# Editing a minibinder against an MPN domain-containing protein

The target was an MPN domain-containing protein from Lachnospiraceae: MRITTYKTELNQDNLNVLVKEKSCNCTGVETLNTPSLIAEMFNVVFRLNKQTEEYLYMIALDNKGKPLGVFEISHGMVNMTICNPREIFIKALLCGASGIVIAHNHPSGDTTPSKEDIESYNRLKEAGKLIGINVLDSVIVGNSYYSFHENGI

The starting design was a 64-residue minibinder: SAAARIDLRNPKERRVIVQQLALIRDESADVFRHFSREMFRRHGVDQTDAQIERLRRFGEIVRQ

Predicted structure:
């Protein structure tokens, strides 16, 4: 399937606008509707399981679960407590998302979520409810993957 | 209630909400409410006080 990456910039009027960064085909991944396919896409397209630093990504989804785009939210962060809901939801709103999935890696290979990972996810879900965007899952990538949704979080 | 919900299917409303979220960073609740009403009036988007309050509560979560 086609995977398109975006970022945000300020225009001449200091308004947030979307900027397309790149687009590529992810052969062998046909949908992003399961955590295993999401993890596979991040490993194939972004080499997320091979990164030496922590990276945080967001997938924006329409109301049918079709991916609208992928955003790098941050990198080089020590933990998920700095996950900024404002920046995440600005990006999601700009591309017309009704739902999002977030993903990050643990360079150690251990995909066990920290307490901070869980707290940040719950805070993001609460913020999403207030503006009407569903936070559907958080996927941790390492030697394998851990889906919060699959594990009842 | 339905009157408190934000309708994200409207592209104009989405753009206004993006501007509101960009201002949440450091503004007081009263400044945020005043600015939100002016932005809605300027752009022809009419939101209820309940919808504005949901966005203000969003800002409180962001600041935690």
């Amino acid at each position: 399937m086609r995977i398109t990456t975006y970022k945000t910039e300020l225009n001449q009027d200091n308004l947030n606008v979307l900027v397309k960064e790149k687009s590529c085909n992810c052969t062998g991944v046909e949908t992003l509707n399961t955590p295993s396919l999401i993890a596979e896409m991040f490993n194939v397209v972004f080499r997320l399981n091979k990164q030496t630093e922590e990276y945080l990504y967001m997938i924006a989804l329409d109301n049918k679960g079709k991916p609208l785009g992928v955003f790098e939210i941050s990198h080089g962060m020590v933990n998920m407590t700095i996950c900024n809901p404002r920046e995440i939801f600005i990006k999601a709103l700009l591309c017309g998302a009704s739902g999002i999935v977030i993903a990050h890696n643990h360079p150690s290979g251990d995909t066990t979520p920290s307490k901070e990972d869980i707290e940040s996810y719950n805070r993001l879900k609460e913020a999403g409810k207030l503006i009407g965007i569903n936070v559907l899952d958080s996927v941790i990538v390492g030697n394998s993957y851990y889906s919060f949704h699959e594990n009842g979080i | 209630s339905a009157a408190a919900r934000i309708d994200l299917r409207n592209p104009k409303e989405r753009r206004v909400i993006v501007q509101q979220l960009a201002l949440i960073r450091d503004e007081s609740a009263d400044v945020f409410r005043h600015f939100s009403r002016e932005m809605f009036r300027r752009h022809g988007v009419d939101q209820t006080d309940a919808q504005i309050e949901r966005l203000r509560r969003f800002g409180e979560i962001v600041r935690q």

The site was a largely hydrophobic patch on two helical stretches of the target, one bearing Pro85, Arg86, Phe89, Ile90, Leu93 and Leu94, the other Arg123, Glu126, Ala127, Lys129, Leu130 and Ile131. Binder helix 1 lay mainly against the first stretch, while helix 4 spanned both.

All structures and outcomes here were computed, and none was measured experimentally. At each step, a script edited the best design so far, called the parent. Residues below belong to the binder unless assigned to the target.

## Step 1: Arginine in place of Gln19, glutamate in place of Leu23, alanine in place of Arg57

These edits were predicted to reduce affinity. Gln19 had rested against target Leu15 and Arg57 against target Leu130, while Leu23 had no lasting contact. The variant could not be placed reliably, and no single edit could be blamed. The starting design remained the parent.

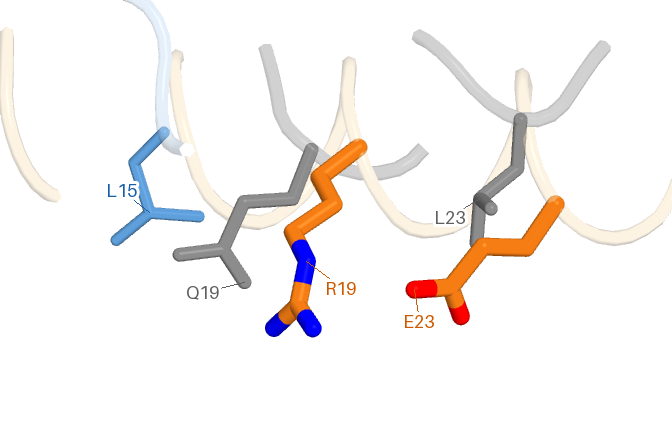
Arg19 and Glu23 are shown with target Leu15, with old side chains gray, new ones orange and target residues blue. Throughout, dashed lines are the polar contacts of just the one model drawn; the text goes by what most predictions agree on, which may be fewer bonds.

## Step 2: Methionine in place of Gln47, alanine in place of Arg57

Upon these edits, the complex was predicted to form more readily, and both were kept. Ala57 still met target Leu130, so that contact did not require a long side chain. Loop position 47 engaged the target neither before nor after, and Arg54 lost a hydrogen bond to the backbone of target Lys129. These contacts did not explain the gain.

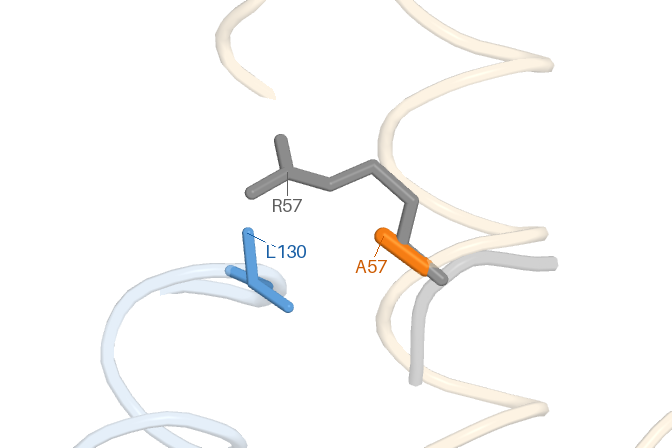
Alanine in place of Arg57 is shown with target Leu130.

## Step 3: Glutamate in place of both Gln51 and Ala57

Against the parent, predicted binding was far weaker, and the pair was discarded. Gln51 had made no regular contact, whereas Ala57 had touched target Leu130. No dependable binding arrangement emerged. A carboxylate beside that leucine may have been unfavorable, although the charge at position 51 could also have contributed.

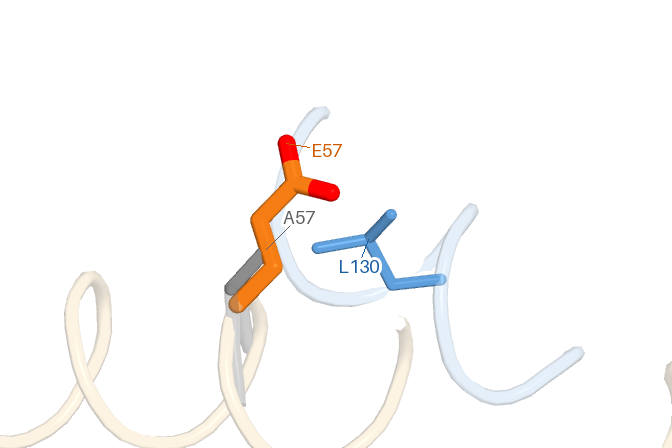
Glutamate in place of Ala57 is shown with target Leu130.

## Step 4: Asparagine in place of Ile61

With the parent as baseline, this edit sharply lowered predicted affinity and was rejected. Ile61 had nestled against target Arg123, Glu126 and Ala127, but with asparagine the binder's placement became uncertain. Even charged residues have nonpolar stems, and a polar amide probably covered these less well than isoleucine did.

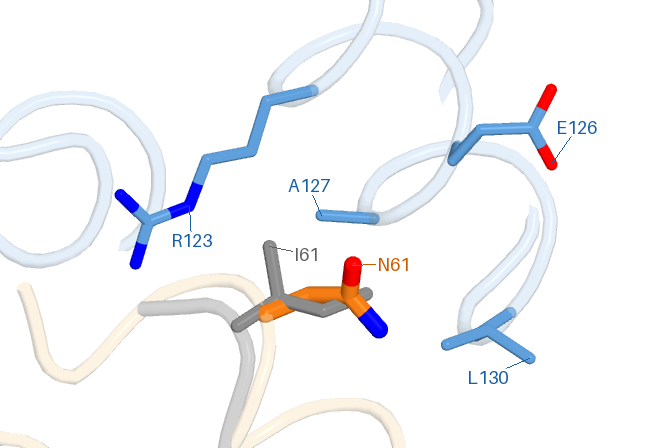
Asparagine in place of Ile61 is shown with target Arg123, Glu126, Ala127 and Leu130.

## Step 5: Tryptophan in place of Phe58

The computed verdict was greatly reduced binding, so phenylalanine stayed. Phe58 had bridged both stretches of the site, touching target Phe89, Ala127, Leu130 and Ile131. Tryptophan yielded no convincing complex despite also being aromatic, which suggested that its larger ring system did not fit.

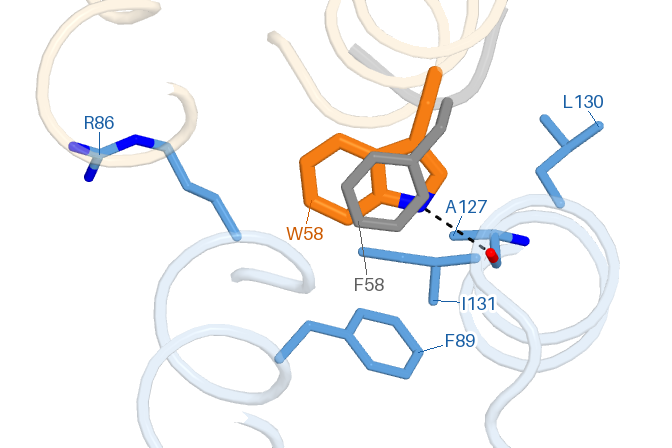
Tryptophan in place of Phe58 is shown with target Arg86, Phe89, Ala127, Leu130 and Ile131.

## Step 6: Arginine in place of Gln19

This edit was predicted to enhance affinity and was carried forward. In this parent Gln19 had no persistent contact, and Arg19 only grazed target Leu15, too little to explain the gain clearly. With Arg19 and Ala57 both accepted, Glu23 became the likeliest liability in step 1, although that variant also lacked Met47.

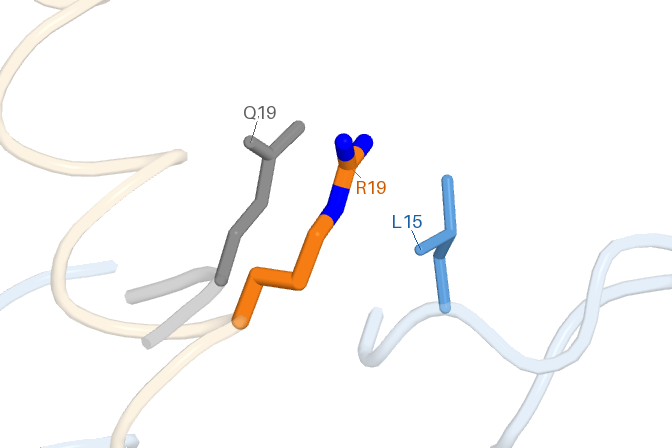
Arginine in place of Gln19 is shown with target Leu15.

## Step 7: Phenylalanine in place of both Val18 and Val62

After these edits, the complex was expected to form far less readily, and both valines stayed. Val18 had lain against target Leu93 and Leu94, and Val62 against target Pro85, Arg86 and Phe89. The variant had no well-defined position, perhaps because one or both rings crowded a closely fitted surface.

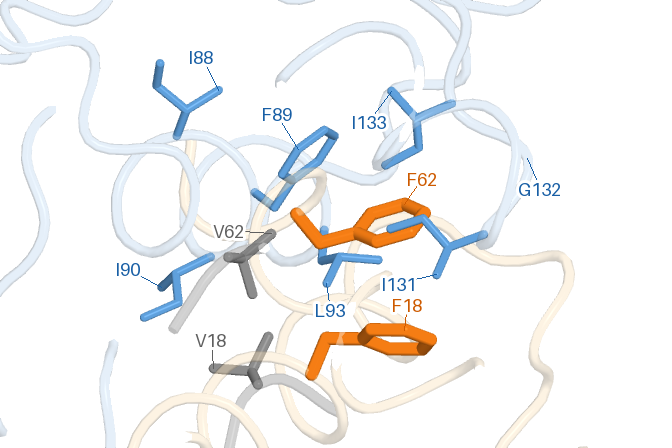
Phe18 and Phe62, overlaid on the parent's pose, are shown with target residues including Phe89, Ile90 and Leu93.

## Step 8: Aspartate in place of Arg54, tyrosine in place of Leu55

Modelled binding was much weaker than the parent's, and neither edit was kept. Arg54 had leaned on target Leu130, while Leu55 had just brushed target Ile131. No reliable complex was obtained. Either the short, charged aspartate or the bulky tyrosine could have disturbed this part of helix 4.

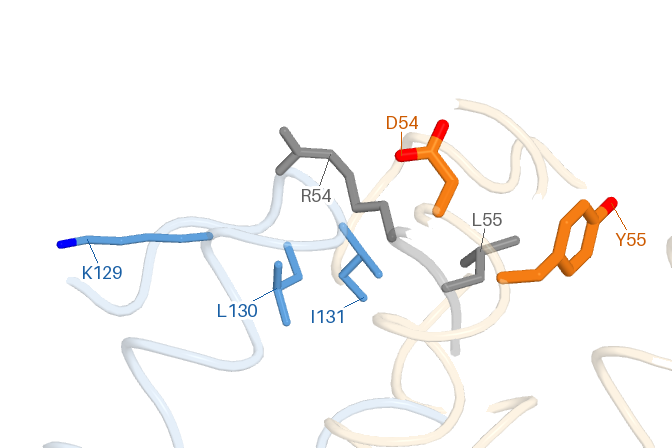
Asp54 and Tyr55, overlaid on the parent's pose, are shown with target Lys129, Leu130 and Ile131.

## Step 9: Arginine in place of Pro11, glutamate in place of Ala29

Relative to the parent, this pair raised predicted affinity and was adopted. Neither position, in helices 1 and 2 respectively, held a target contact before or after, and Ile17 lost its contact with target Leu93. The interface offered no explanation, though an effect on the binder's own helices was possible.

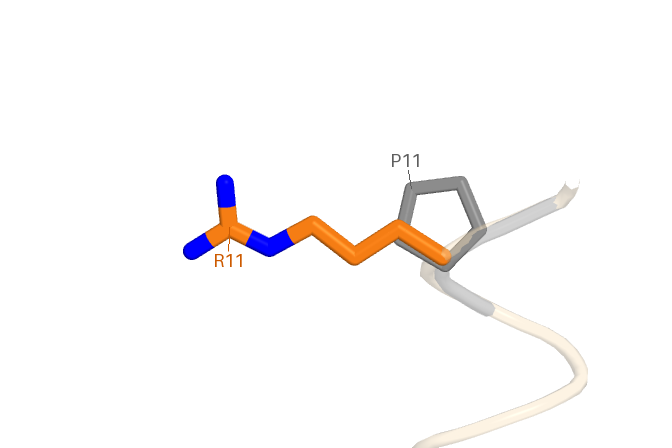
Arginine in place of Pro11 is shown, with no target residue close enough to draw.

## Step 10: Glutamine in place of both Leu21 and Arg54

The predicted verdict was severely reduced binding, and the parent stood. Leu21 had touched target Ile90 and hydrogen-bonded through its backbone to target Arg86, while Arg54 had met target Leu130. The variant's placement was unresolved. Glutamine offers the same backbone groups, so lost hydrophobic packing was a plausible cause, but the edits were not separated.

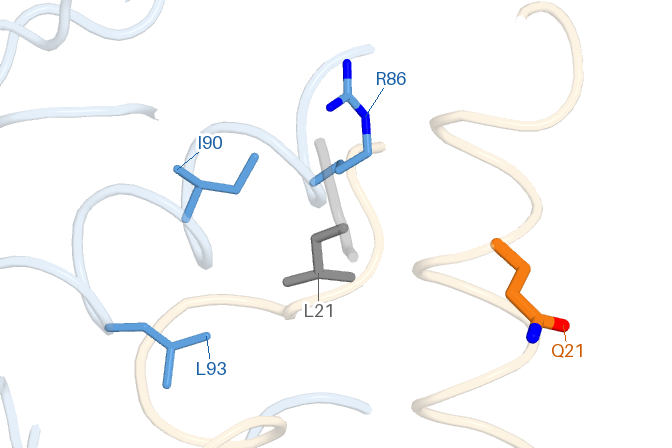
Gln21, overlaid on the parent's pose, is shown with target Arg86, Ile90 and Leu93.

## Step 11: Valine in place of Leu55

This edit was predicted to reduce affinity greatly and was dropped. Leu55 had scarcely reached target Ile131, yet valine left no credible complex. So faint a contact did not explain the loss. Leucine may have supported helix 4 in a way that the shorter, β-branched valine could not.

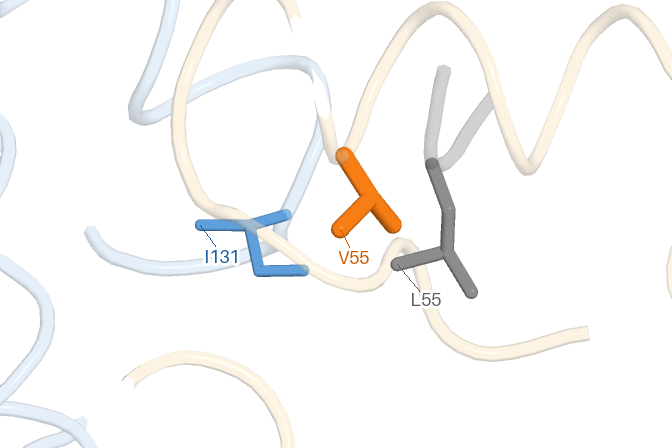
Val55, overlaid on the parent's pose, is shown with target Ile131.

## Step 12: Histidine in place of Phe32

With this edit, the complex was predicted to form more readily, and His32 joined the parent. Neither ring at this helix 2 position made sustained contact with the target, so the benefit of the more polar histidine was presumably indirect.

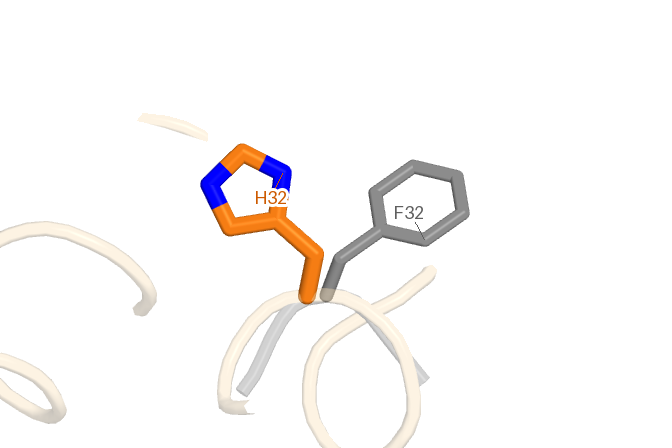
Histidine in place of Phe32 is shown, with no target residue nearby.

## Step 13: Tyrosine in place of Leu55

Compared with the parent, computed binding was far weaker, and leucine was retained. Tyr55 packed against target Ile131, which leucine had only skimmed, so closer contact did not mean a better design. Since both smaller and larger replacements fared poorly, leucine's particular shape probably mattered. Tyrosine alone might also have accounted for step 8.

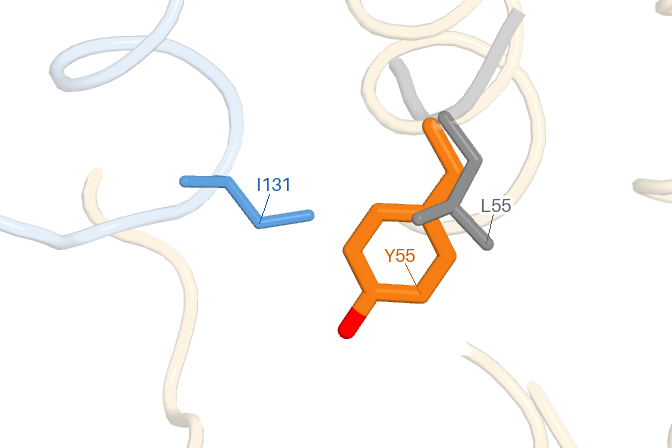
Tyrosine in place of Leu55 is shown with target Ile131.

## Step 14: Serine in place of Ala22, isoleucine in place of Leu55, histidine in place of Phe58

These edits lowered predicted affinity far below the parent's and were discarded. The backbone of Ala22 had hydrogen-bonded to target Arg86, Leu55 had grazed target Ile131, and Phe58 had contacted target Phe89, Ala127, Leu130 and Ile131. The variant could not be positioned with confidence. Earlier steps cast suspicion on positions 55 and 58, without clearing Ser22.

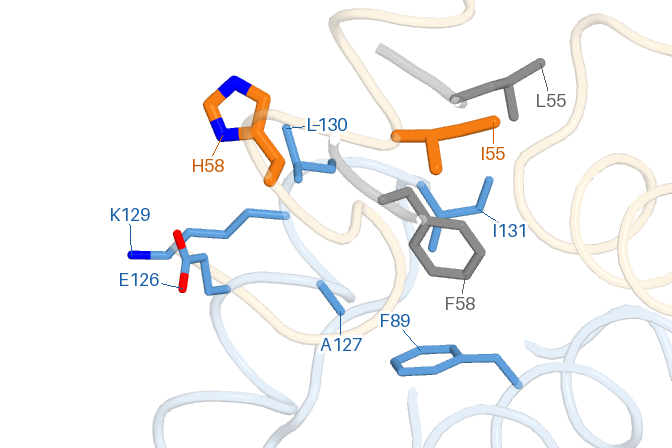
His58 and Ile55, overlaid on the parent's pose, are shown with target residues including Phe89, Leu130 and Ile131.

## Step 15: Phenylalanine in place of Met39

The computed verdict was essentially unchanged binding, and Met39 stayed. This helix 3 position had no consistent target contact with either residue, and it apparently tolerated one hydrophobic side chain about as well as the other.

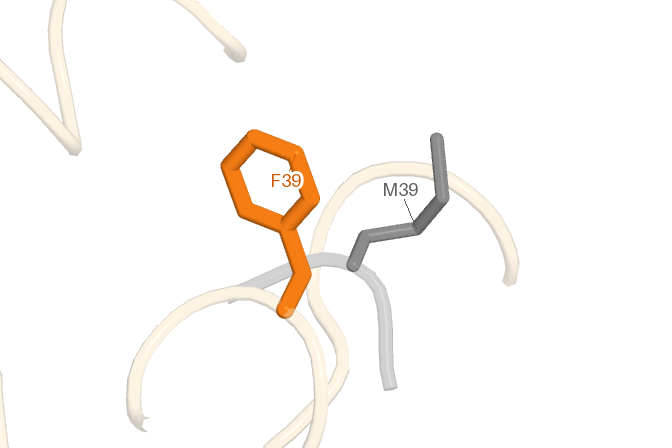
Phenylalanine in place of Met39 is shown, with no target residue nearby.

## Step 16: Glutamate in place of Asp30

This edit was predicted to be roughly neutral for affinity and was not kept. Neither acidic side chain engaged the target from helix 2. Elsewhere, Arg54 gained hydrogen bonds to the backbone of target Lys129 and Leu130, without evident benefit.

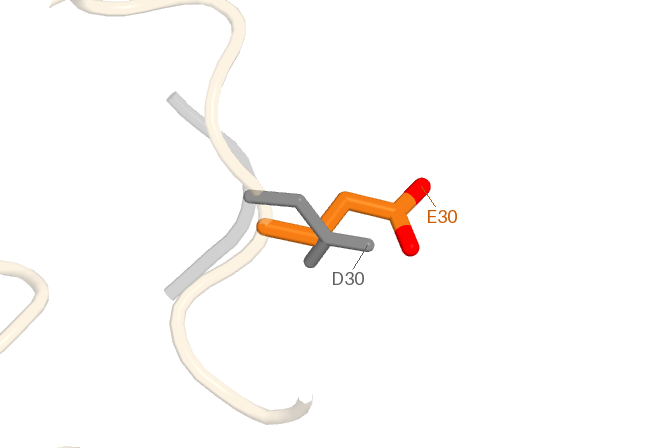
Glutamate in place of Asp30 is shown, with no target residue nearby.

## Step 17: Serine in place of Leu21, phenylalanine in place of Arg54

Upon these edits, the complex was expected to form much less readily, and both were rejected. Leu21 had covered target Arg86, Phe89 and Ile90, and Arg54 had adjoined target Leu130. No trustworthy arrangement remained. As in step 10, a polar residue at position 21 may have sacrificed hydrophobic packing, but position 54 had again changed too.

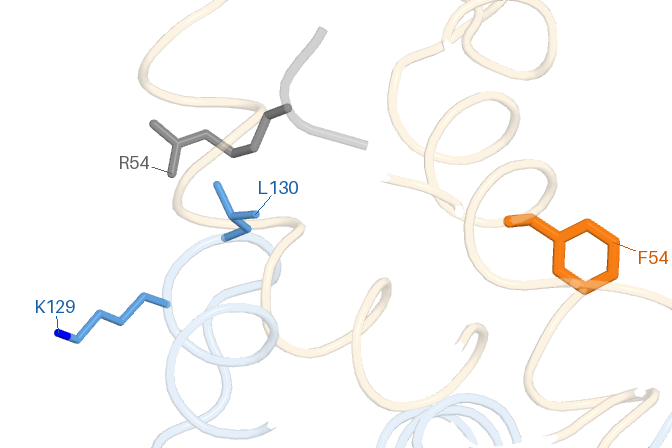
Phe54, overlaid on the parent's pose, is shown with target Lys129 and Leu130.

## Step 18: Glutamate in place of Phe58, methionine in place of Val62

Predicted binding was far weaker than that of the parent, which was retained. Phe58 had sat among target Phe89, Ala127, Leu130 and Ile131, and Val62 beside target Pro85, Arg86 and Phe89. The variant lacked a clear binding mode. Putting a charge among those nonpolar neighbors of position 58 was probably costly, although the longer methionine may have contributed.

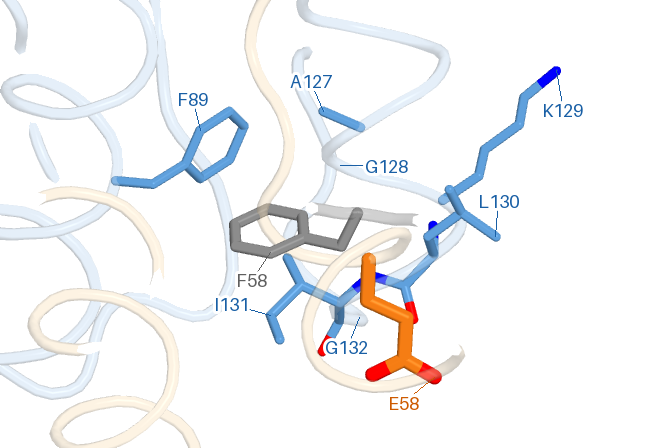
Glu58, overlaid on the parent's pose, is shown with target residues including Phe89, Ala127, Leu130 and Ile131.

## Step 19: Leucine in place of Glu13, alanine in place of Gln20, serine in place of Glu27

With the parent as baseline, these edits raised predicted affinity, and all were kept. None of the positions held a target contact before or after, but Ile17 regained its contact with target Leu93. Leucine and alanine favor helices and may have steadied helix 1, although their effects could not be separated from that of Ser27 in the loop.

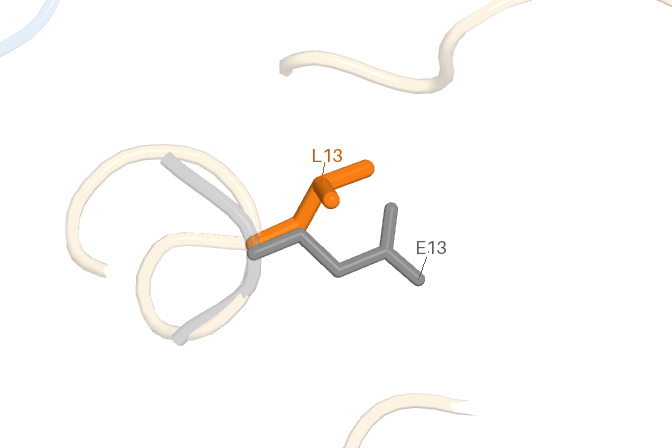
Leucine in place of Glu13 is shown, with no target residue nearby.

## The resulting design

Step 19 gave the best design overall: SAAARIDLRNRKLRRVIVRALALIRDSSEDVHRHFSREMFRRHGVDMTDAQIERLRAFGEIVRQ

It carried Arg11, Leu13, Arg19, Ala20, Ser27, Glu29, His32, Met47 and Ala57. Its predicted binding was far better than the starting design's, and its interface was modelled with confidence.

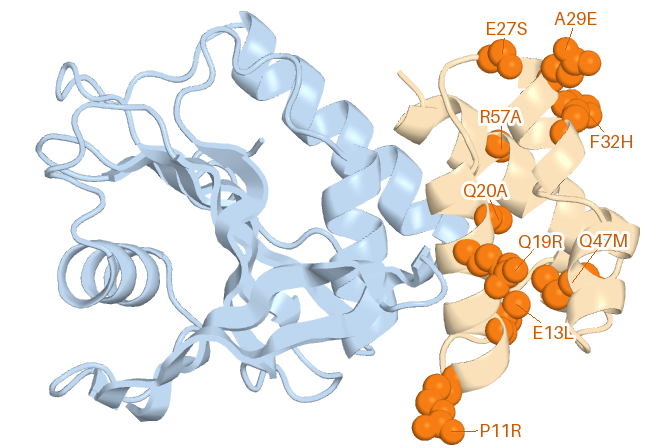
The final complex is shown with the target pale blue, the binder pale orange and side chains that differ from the start as orange spheres.

## What this target wants from a binder

The predictions favored a closely fitted hydrophobic face. On helix 4, single edits supported phenylalanine at position 58, between target Phe89 and Leu130, and nonpolar isoleucine at 61, against target Arg123, Glu126 and Ala127. They also supported leucine at 55, despite its marginal contact. Combined edits suggested, less firmly, compact valines at 18 and 62, leucine at 21 over target Phe89 and Ile90, and arginine at 54 beside target Leu130. Alanine sufficed at 57.

Leu8 and Ile17 added hydrophobic contacts with target Leu93 and Ile131. Arg14 hydrogen-bonded to the backbone of target Leu93, and the backbone of Ile24 to target Arg86. These positions were never edited, so their preferences remained untested.

The predictions disfavored variants that put larger rings, polar groups or negative charges into the hydrophobic face. They favored preserving that face and editing around it, where most accepted edits lay and where the contacts seldom explained the gain.